The target is large ribosomal subunit protein uL18.

Target sequence: MGTKESTQRRAQRVRRQIRKVAGERPRLSVHRTSKNIYVQVIDDAKGHTIAAASTLEKDLKGSLKTGADTAAAAAIGKLIAERATKAGVKEVVFDRGPYIYHGRVKALAEAAREGGLSF

Starting antibody Fv, with heavy and light chains each numbered sequentially: VH: EVQLVQSGAEVKKPGSSVKVSCKASGGSFDDVSDSWVRQAPGQGLEWMGAIIPYFGFTNYAQKFQGRVTITADESTSTAYMELSSLRSEDTAVYYCARSDHFNQDLDYWGQGTLVTVSS VL: NFMLTQPHSVSESPGKTVTISCTRSSGSFGKMYVQWYQQRPGSAPTTVIYEDNKRPSGVPDRFSGSIDSSSNSASLTISGLKTEDEADYYCQSTSVNAFNQVFGGGTKLTVL

Here is the predicted structure of the unmutated complex.
């Protein structure tokens, strides 16, 4: 019989599912082109960007050989971690996009973890 | 060479919506963004938002968040800007503009579309 | 959120030099690029300076851009002023925290 206990278990399960979805960590999204790397930390529930970084930024462009190598990816990973943590974000879901977890994407992810992001 | 051709002038009533198109010819899709910029009569330029068509990502100026929707149709090389809940102060020339440097600058401009909001 | 502030108008005689300023309210021109656009009446804007001080192909070298980090300002300088330089000029830059663009209020240049 669907008693008070059974109803409470259903409510807890629904509440956990809602918390899982509503408490979904922001998404660290990687976009790369032949020349540049662009990253965002996105709050999908609210539909806006919490933090962003790219190899087009003046400070990075002056200090990097190129926007398209593993050194550039590491620099972006460190920078996005700094900005995201300042915005109060510590845990993210890493969205590697259509890219294999290798080379530039891996370097970015490792630098972001070293910079304080958990994923 | 990139050419941007916009849809024609429109006259709208307060409370309605307008959707302006911008068809691109030439250029690449990789590092481009398509921005919308408006200019009220006798006033300056005002950036409304942009889309990066390759990724489908949008950013909107805070002033227009909730009223503007920017989309792109890659099959027709056309970007769209829809502005809802129109008021008389939305009377302006609306430009589309394209950058080859993501959202850093605006290299190519459409001819502009006059939208007049009057009762 | 930041603002770019320009003088409303400037004027100068042909052959002379004019400087148009652009002051950034928050964030730094040391970290964010500035662009400059020229708009003639009835026309769409065109770029005259990008990335602080670079000229697109076809823009004469009498147009130059500079940054003063201590005052958080940018300047467009036009030397050897010609009557065809009469136009509205806008500075533009981006926010650090979001990929949003902001234009200055524009400066009307009159060549007398």
């Amino acid at each position: 019989m669907g008693t008070k206990e059974s109803t409470q278990r259903r409510a807890q399960r629904v509440r956990r599912q809602i918390r899982k979805v509503a408490g979904e960590r922001p998404r660290l999204s990687v976009h790369r082109t032949s020349k540049n790397i662009y990253v965002q930390v996105i709050d999908d529930a609210k539909g806006h960007t919490i933090a962003a970084a790219s190899t087009l930024e003046k400070d990075l462009k002056g200090s990097l050989k190129t926007g398209a190598d593993t050194a550039a990816a590491a620099a972006i990973g460190k920078l996005i971690a700094e900005r995201a943590t300042k915005a109060g974000v510590k845990e993210v879901v890493f969205d590697r996009g259509p890219y294999i977890y290798h080379g530039r994407v891996k370097a970015l992810a490792e630098a972001a973890r070293e910079g304080g992001l958990s994923f | 060479e990139v050419q941007l051709v916009q849809s024609g002038a429109e006259v709208k009533k307060p409370g309605s919506s307008v959707k302006v198109s911008c068809k691109a010819s030439g250029g690449s899709f990789d590092d481009v963004s398509d921005s919308w910029v408006r200019q009220a009569p006798g006033q300056g330029l005002e950036w409304m938002g942009a889309i990066i068509p390759y990724f489908g990502f949008t950013n909107y100026a805070q002033k227009f968040q909730g009223r503007v929707t920017i989309t792109a149709d890659e099959s027709t090389s056309t970007a769209y800007m829809e502005l809802s809940s129109l008021r008389s102060e939305d009377t302006a020339v609306y430009y589309c503009a394209r950058s080859d440097h993501f959202n850093q600058d605006l290299d190519y401009w459409g001819q502009g579309t006059l939208v007049t909001v009057s009762s | 959120n930041f603002m770019l502030t320009q003088p409303h108008s400037v004027s100068e005689s042909p052959g002379k030099t004019v400087t148009i300023s652009c002051t950034r309210s928050s964030g730094s021109f040391g970290k964010m690029y500035v662009q400059w656009y020229q708009q003639r009446p009835g026309s769409a804007p065109t770029t005259v300076i990008y990335e602080d001080n670079k000229r697109p192909s076809g823009v004469p070298d009498r147009f130059s851009g500079s940054i003063d980090s201590s005052s958080n300002s940018a300047s467009l300088t036009i030397s050897g002023l010609k009557t065809e330089d009469e136009a509205d000029y806008y500075c533009q830059s981006t926010s650090v925290n979001a990929f949003n663009q902001v234009f200055g209020g524009g400066t009307k240049l009159t060549v007398l």

Every structure and effect on binding described here is a computed estimate, presumably reasonable but not measured.

## Step 1: Light 30

Light Gly30 grazes target Lys58 and Asp59. What does light Gly30Lys do?

Result: The replacement is predicted to be tolerated, with no gain, and the baseline stays. The lysine only brushes target Lys58 and forms no salt bridge with Asp59.

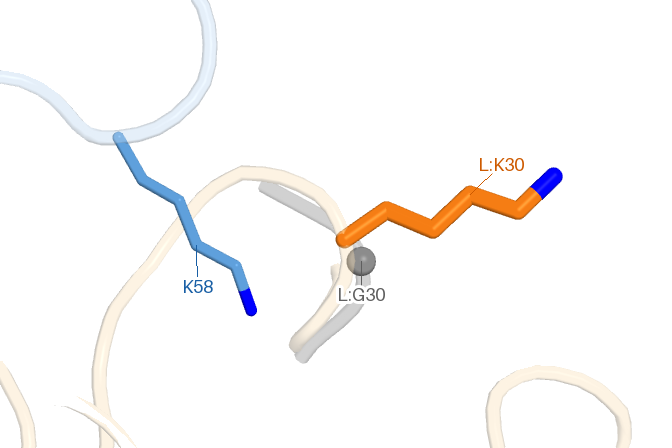
Light Gly30Lys by target Lys58, with the old residue gray, the new one orange and target residues blue. Here and below, any dashes link polar atoms that lie close in one sampled model; the text follows the consensus of the predictions, so the two can differ.

## Step 2: Heavy 104, light 33

Heavy Gln104 skims target Leu56, while light Tyr33 rests against target Lys58 and Lys61. How do heavy Gln104Ser and light Tyr33Gly fare?

Result: They are predicted to weaken binding greatly and are dropped. No reliable pose emerges. Losing the tyrosine's packing is a plausible cause, though neither replacement is tested alone.

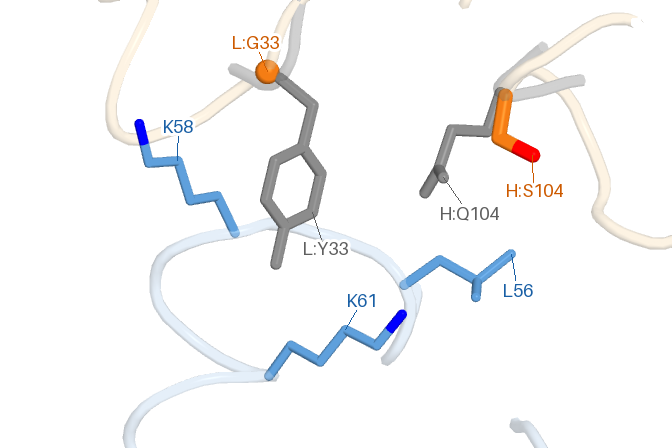
Light Tyr33Gly and heavy Gln104Ser on the earlier pose, with target Leu56, Lys58 and Lys61.

## Step 3: Heavy 29, light 98

Neither heavy Phe29 nor light Ala98 touches the target consistently. What comes of heavy Phe29Ile with light Ala98Leu?

Result: The pair is predicted to stabilize the complex and joins the baseline. Light Leu98 reaches target Leu56, heavy Phe102 gains contact with target Asn36, and heavy Ile29 still has no steady partner. The hydrophobic contact between leucines may explain the gain, but an indirect effect of the isoleucine is possible.

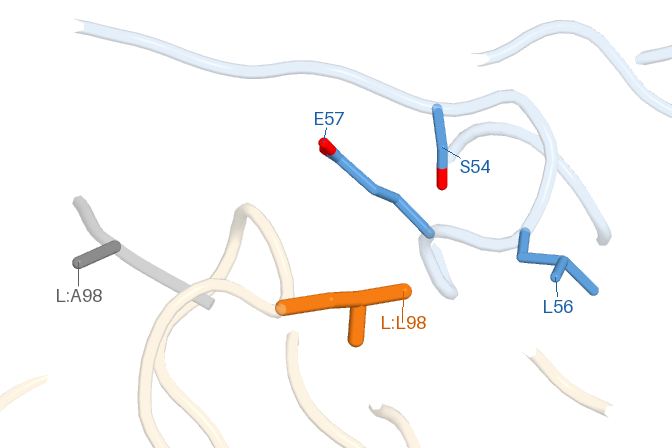
Light Ala98Leu by target Ser54, Leu56 and Glu57.

## Step 4: Heavy 57, light 31 and 33

Heavy Phe57 lies against target Tyr38 and Gln40, light Lys31 forms a salt bridge with target Asp59, and light Tyr33 meets target Lys58 and Lys61. What happens with heavy Phe57Glu, light Lys31Ala and light Tyr33Asn?

Result: This set is predicted to be severely damaging and is discarded. The antibody cannot be placed with confidence. Removing two aromatic rings and a salt bridge together probably costs too much.

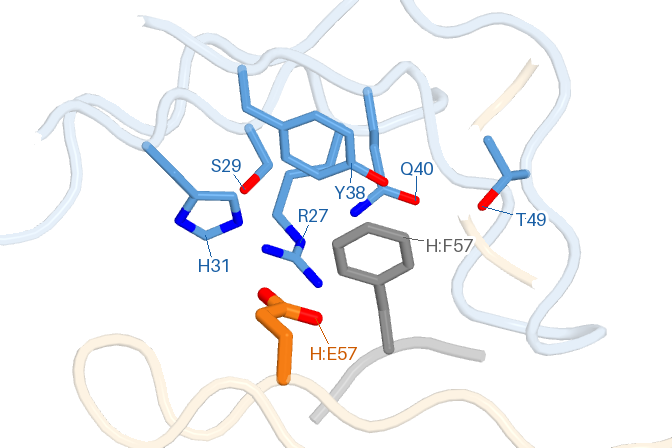
Heavy Phe57Glu near target His31, Tyr38 and Gln40.

## Step 5: Heavy 57, light 30 and 31

Heavy Phe57 and light Lys31 hold those same contacts, and light Gly30 sits at the edge of target Lys58 and Asp59. What about heavy Phe57Leu, light Gly30Trp and light Lys31Glu?

Result: Binding is predicted to weaken sharply, so the baseline stands. There is no dependable pose. Glutamate may repel target Asp59 and tryptophan may crowd the loop, but the effects cannot be separated.

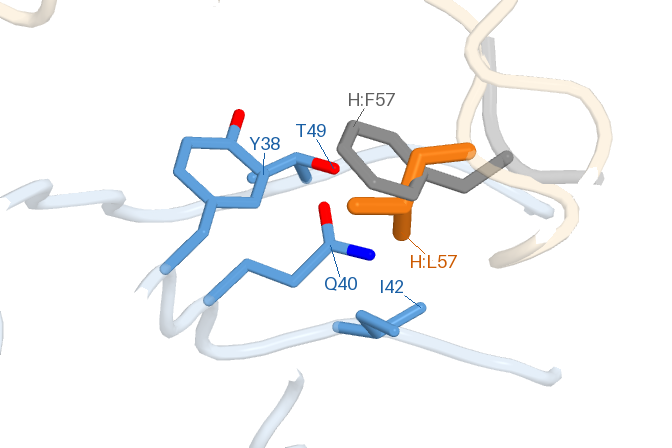
Heavy Phe57Leu on the earlier pose, with target Tyr38, Gln40, Ile42 and Thr49.

## Step 6: Heavy 31 and 52, light 98

Heavy Asp31 hydrogen-bonds to target Thr33, heavy Ile52 grazes target Tyr38, and light Leu98 leans on target Leu56. How does the complex respond to heavy Asp31Trp, heavy Ile52Asp and light Leu98Trp?

Result: The replacements are predicted to destabilize it greatly and are not kept. Its arrangement becomes uncertain. Two bulky rings may not fit, and the new aspartate may be costly to bury.

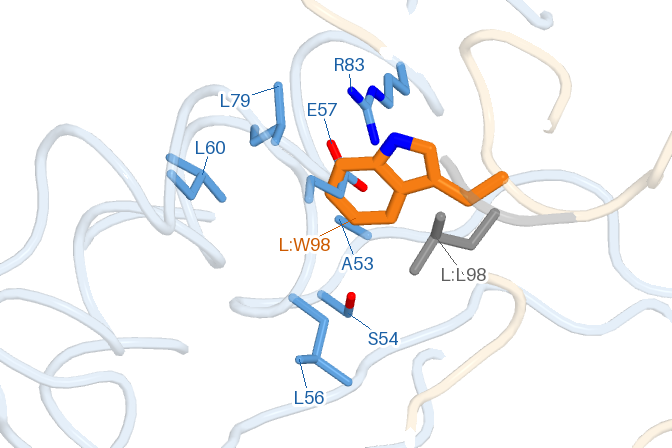
Light Leu98Trp on the earlier pose, near target Leu56, Glu57 and Arg83.

## Step 7: Heavy 102

Heavy Phe102, in CDR-H3, sits against target Asn36 and Leu56. What does heavy Phe102Pro do?

Result: It is predicted to be highly damaging and is rejected. No convincing pose remains. Proline removes the aromatic surface and restricts the backbone, and either could undermine this loop's fit.

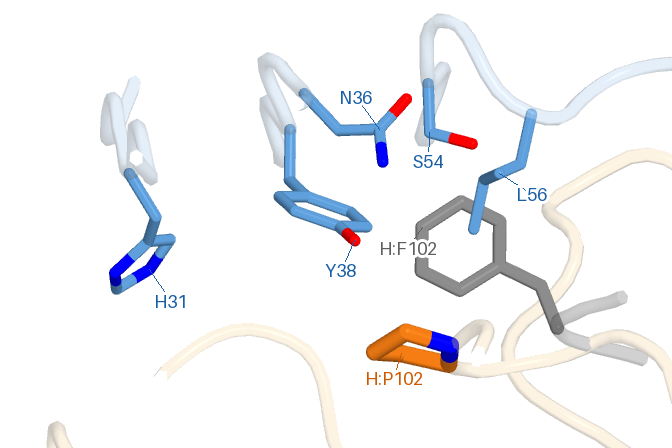
Heavy Phe102Pro by target Asn36, Tyr38 and Leu56.

## Step 8: Light 32

Light Met32, in CDR-L1, makes only glancing contact with target Lys58. How does light Met32Ser fare?

Result: Serine is predicted to be advantageous and enters the baseline. It touches target Lys58 just as lightly, and heavy Phe102 loses its contact with target Asn36. These contacts do not explain the gain.

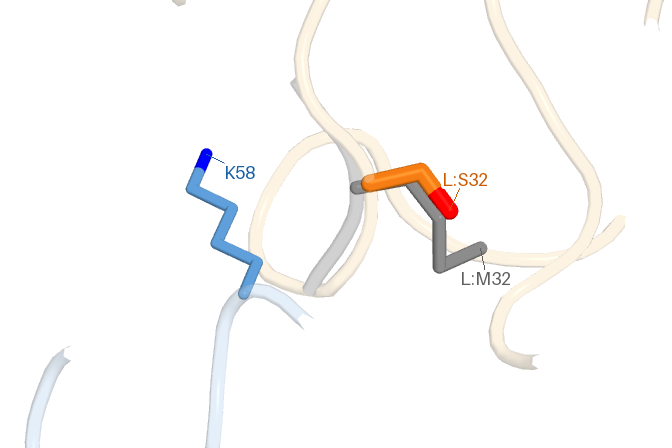
Light Met32Ser by target Lys58.

## Step 9: Light 96 and 99

In CDR-L3, light Val96 skims target Glu57 and Arg83, and light Phe99 rests on target Thr49. What follows from light Val96Thr and Phe99Met?

Result: Together they are predicted to strengthen binding, and both are carried forward. Light Thr96 keeps the faint contacts, while light Met99 covers target Ala52 as well as Thr49. Flexible methionine may fit this strand better, or threonine may suit its charged neighbours.

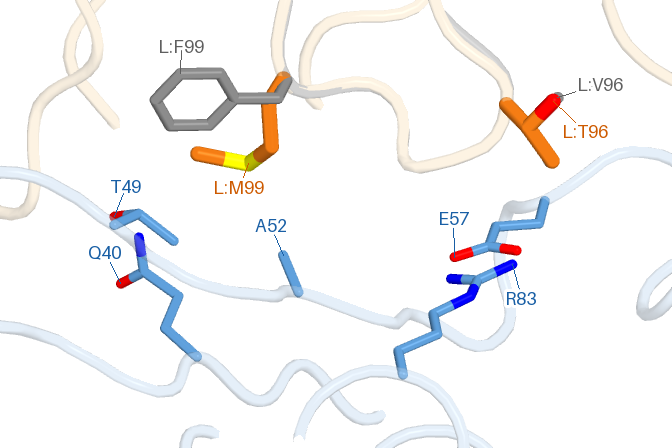
Light Phe99Met and Val96Thr with target Thr49, Ala52, Glu57 and Arg83.

## Step 10: Heavy 57

Heavy Phe57, in CDR-H2, now contacts target His31 and Gln40. What is the effect of heavy Phe57Met?

Result: Predicted binding is essentially unchanged, and the baseline stays. Methionine merely brushes target Gln40, which suggests that the ring's packing contributes little.

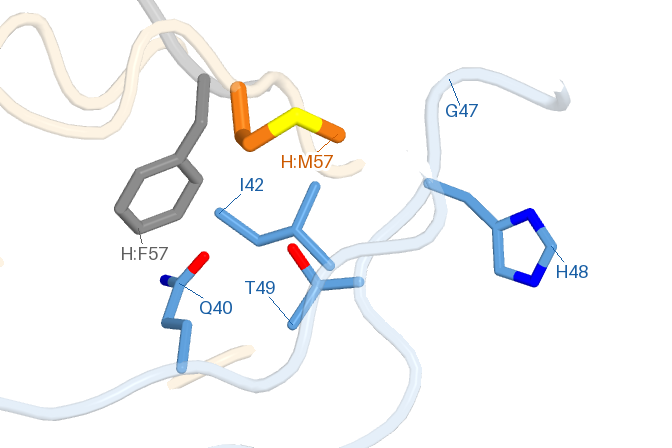
Heavy Phe57Met near target Gln40, Ile42 and Thr49.

## Step 11: Light 30 and 97

Light Gly30 grazes target Lys58 and Asp59, and light Asn97 lightly touches target Ala52, Glu57 and Arg83. What do light Gly30Lys and Asn97Ala do?

Result: They are predicted to be tolerated without benefit and are not adopted. The lysine stays peripheral, while light Ala97 settles on target Ala52. Target Tyr38 gains contact with heavy Ile52 but loses packing with heavy Phe55 and a hydrogen bond to heavy Asp31. Gains and losses may cancel.

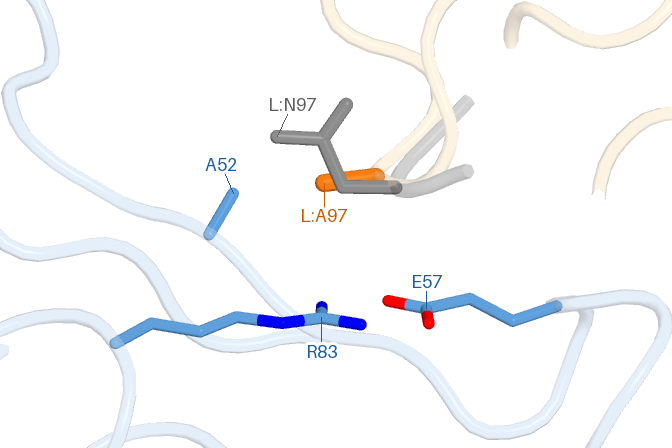
Light Asn97Ala by target Ala52, Glu57 and Arg83.

## Step 12: Heavy 102, light 97

Heavy Phe102 lies against target Tyr38 and Leu56, and light Asn97 still skims target Ala52, Glu57 and Arg83. How do heavy Phe102Tyr and light Asn97His fare?

Result: The pair is predicted to weaken binding and is set aside. Heavy Tyr102 keeps target Tyr38 but loses Leu56, and light His97 packs against and hydrogen-bonds to target Arg83. Heavy Asp31 trades packing on target Asn36 for Tyr38, while heavy Tyr54 and Phe55 reach target Ala11 and Arg15, respectively. The lost leucine contact may outweigh these additions, though the cause is unclear.

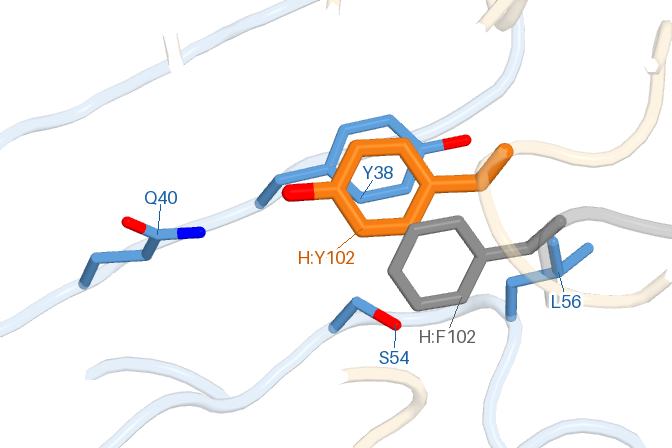
Heavy Phe102Tyr with target Tyr38, Gln40, Ser54 and Leu56.

## Step 13: Heavy 31, light 30

Heavy Asp31 hydrogen-bonds to target Thr33, Asn36 and Tyr38, whereas light Gly30 hardly reaches target Lys58 and Asp59. What happens with heavy Asp31Ser and light Gly30Ala?

Result: They are predicted to destabilize the complex severely, and neither is kept. Serine has no steady contact, alanine grazes target Lys58, and the antibody shifts. Hydrogen bonds form to target Lys4, Arg15 and Val30, but heavy-chain contacts with target Thr33, Ser34 and Leu56 disappear. Losing the aspartate's network is a likely cause, although alanine may contribute.

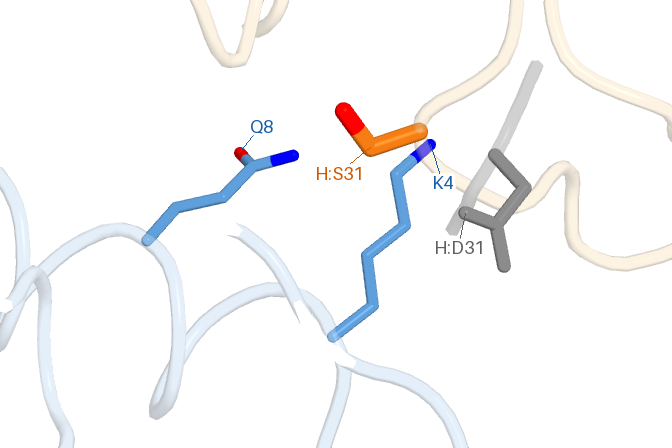
Heavy Asp31Ser with target Lys4 and Gln8.

## Step 14: Heavy 55

Heavy Phe55 nestles against target His31, Arg32, Thr33 and Tyr38. What does heavy Phe55Ile do?

Result: The replacement is predicted to be neutral, and the baseline keeps phenylalanine. Isoleucine retains only target His31, while heavy Phe57 gains target Ile42, perhaps compensating.

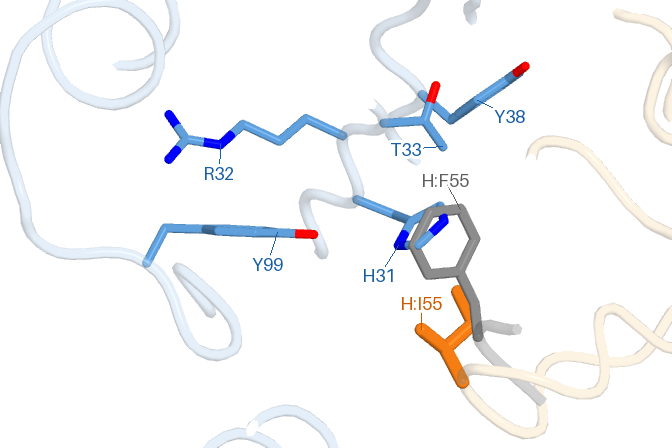
Heavy Phe55Ile by target His31, Arg32, Thr33 and Tyr38.

## Step 15: Heavy 57 and 102, light 33

Heavy Phe57 contacts target His31 and Gln40, heavy Phe102 meets target Tyr38 and Leu56, and light Tyr33 rests on target Lys58. What comes of heavy Phe57Gly, heavy Phe102Tyr and light Tyr33Arg?

Result: The combination is predicted to be advantageous and becomes the baseline. Heavy Tyr102 keeps both partners and hydrogen-bonds to target Gln40. Light Arg33 retains target Lys58 and hydrogen-bonds to the backbone of target Leu56. Heavy Gly57 only skims the surface.

The pose shifts, giving up hydrogen bonds to target Thr33 and Ser34. Heavy Asp31 now packs against target Tyr38, and heavy Tyr54 engages target Ala11 and Arg15. Glycine may make room for this arrangement, which could explain why the same tyrosine accompanies a loss in step 12, but no single replacement can be credited.

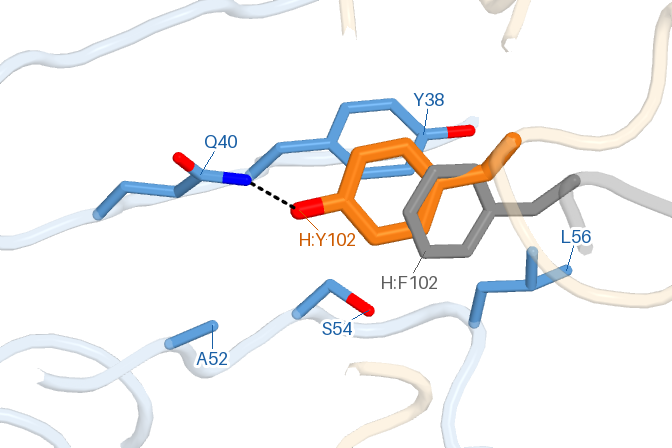
Heavy Phe102Tyr with target Tyr38, Gln40, Ala52 and Leu56.

## Step 16: Light 32, 33 and 99

Light Ser32 brushes target Lys58, light Arg33 holds target Leu56 and Lys58, and light Met99 covers target Thr49, Ala51 and Ala52. What about light Ser32Asn, Arg33Lys and Met99Glu?

Result: Binding is predicted to weaken drastically, and the baseline stands. No trustworthy pose is found. Glutamate probably suits the largely nonpolar patch poorly, and lysine may not reproduce arginine's hydrogen bond.

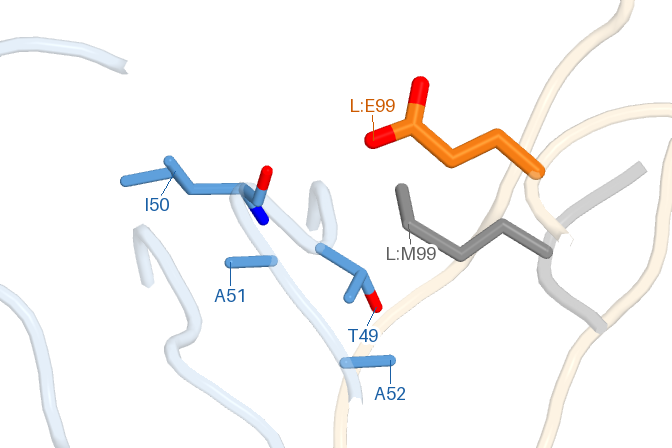
Light Met99Glu on the earlier pose, with target Thr49, Ile50, Ala51 and Ala52.

## Step 17: Heavy 58 and 59

Heavy Thr58 pairs backbone to backbone with target Gly47 and Thr49, and its hydroxyl also bonds to that glycine's backbone. Heavy Asn59 grazes target Thr49. How do heavy Thr58Asn and Asn59Lys fare?

Result: They are predicted to be very damaging and are dropped. The antibody's placement is unresolved. Threonine favors extended backbones, so its loss may disrupt the pairing, though lysine could also interfere.

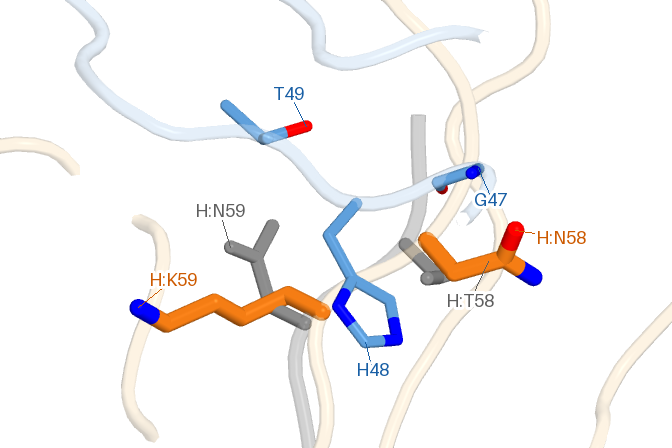
Heavy Thr58Asn and Asn59Lys on the earlier pose, with target Gly47, His48 and Thr49.

## What does this target want from a binder?

The best design is the baseline from step 15, predicted to bind far better than the start. It carries heavy Phe29Ile, Phe57Gly and Phe102Tyr, with light Met32Ser, Tyr33Arg, Val96Thr, Ala98Leu and Phe99Met.

Final sequence: VH: EVQLVQSGAEVKKPGSSVKVSCKASGGSIDDVSDSWVRQAPGQGLEWMGAIIPYFGGTNYAQKFQGRVTITADESTSTAYMELSSLRSEDTAVYYCARSDHYNQDLDYWGQGTLVTVSS VL: NFMLTQPHSVSESPGKTVTISCTRSSGSFGKSRVQWYQQRPGSAPTTVIYEDNKRPSGVPDRFSGSIDSSSNSASLTISGLKTEDEADYYCQSTSTNLMNQVFGGGTKLTVL

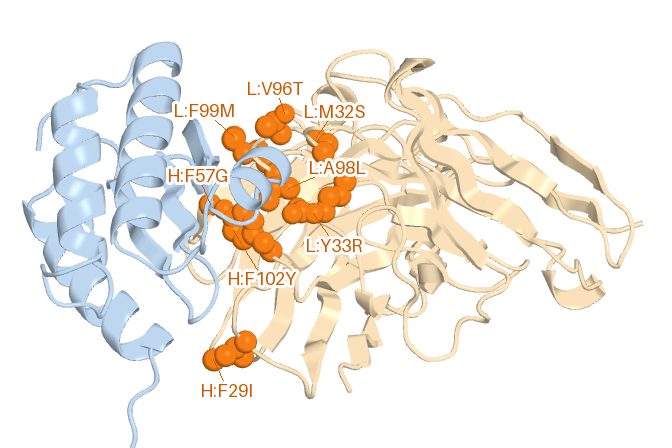
The whole final complex, with the target pale blue, the binder pale orange and side chains that differ from the start as orange spheres.

On the heavy chain, the predictions favor aromatic residues against the target's strands: Tyr54 on target Val30 and His31, Phe55 across target Ser29 to His31 and Tyr38 to Gln40, and Tyr102 between target Tyr38 and Leu56, bonding to Gln40. Heavy Thr58 adds backbone pairing with target Gly47 and Thr49. Heavy position 57 needs no ring, and position 55 accepts isoleucine in the earlier pose.

On the light chain, they favor hydrophobic Leu98 on target Leu56 and Met99 on target Thr49, Ala51 and Ala52. Light Arg33, Asp52 and the backbone of Phe29 surround target Lys58, while light Lys31 lies against target Asp59.

The clearest thing to avoid is proline at heavy 102. With less certainty, because these replacements come in groups, the predictions also disfavor glutamate at light 31 or 99, short side chains at light 33, and giving up heavy Asp31 or Thr58.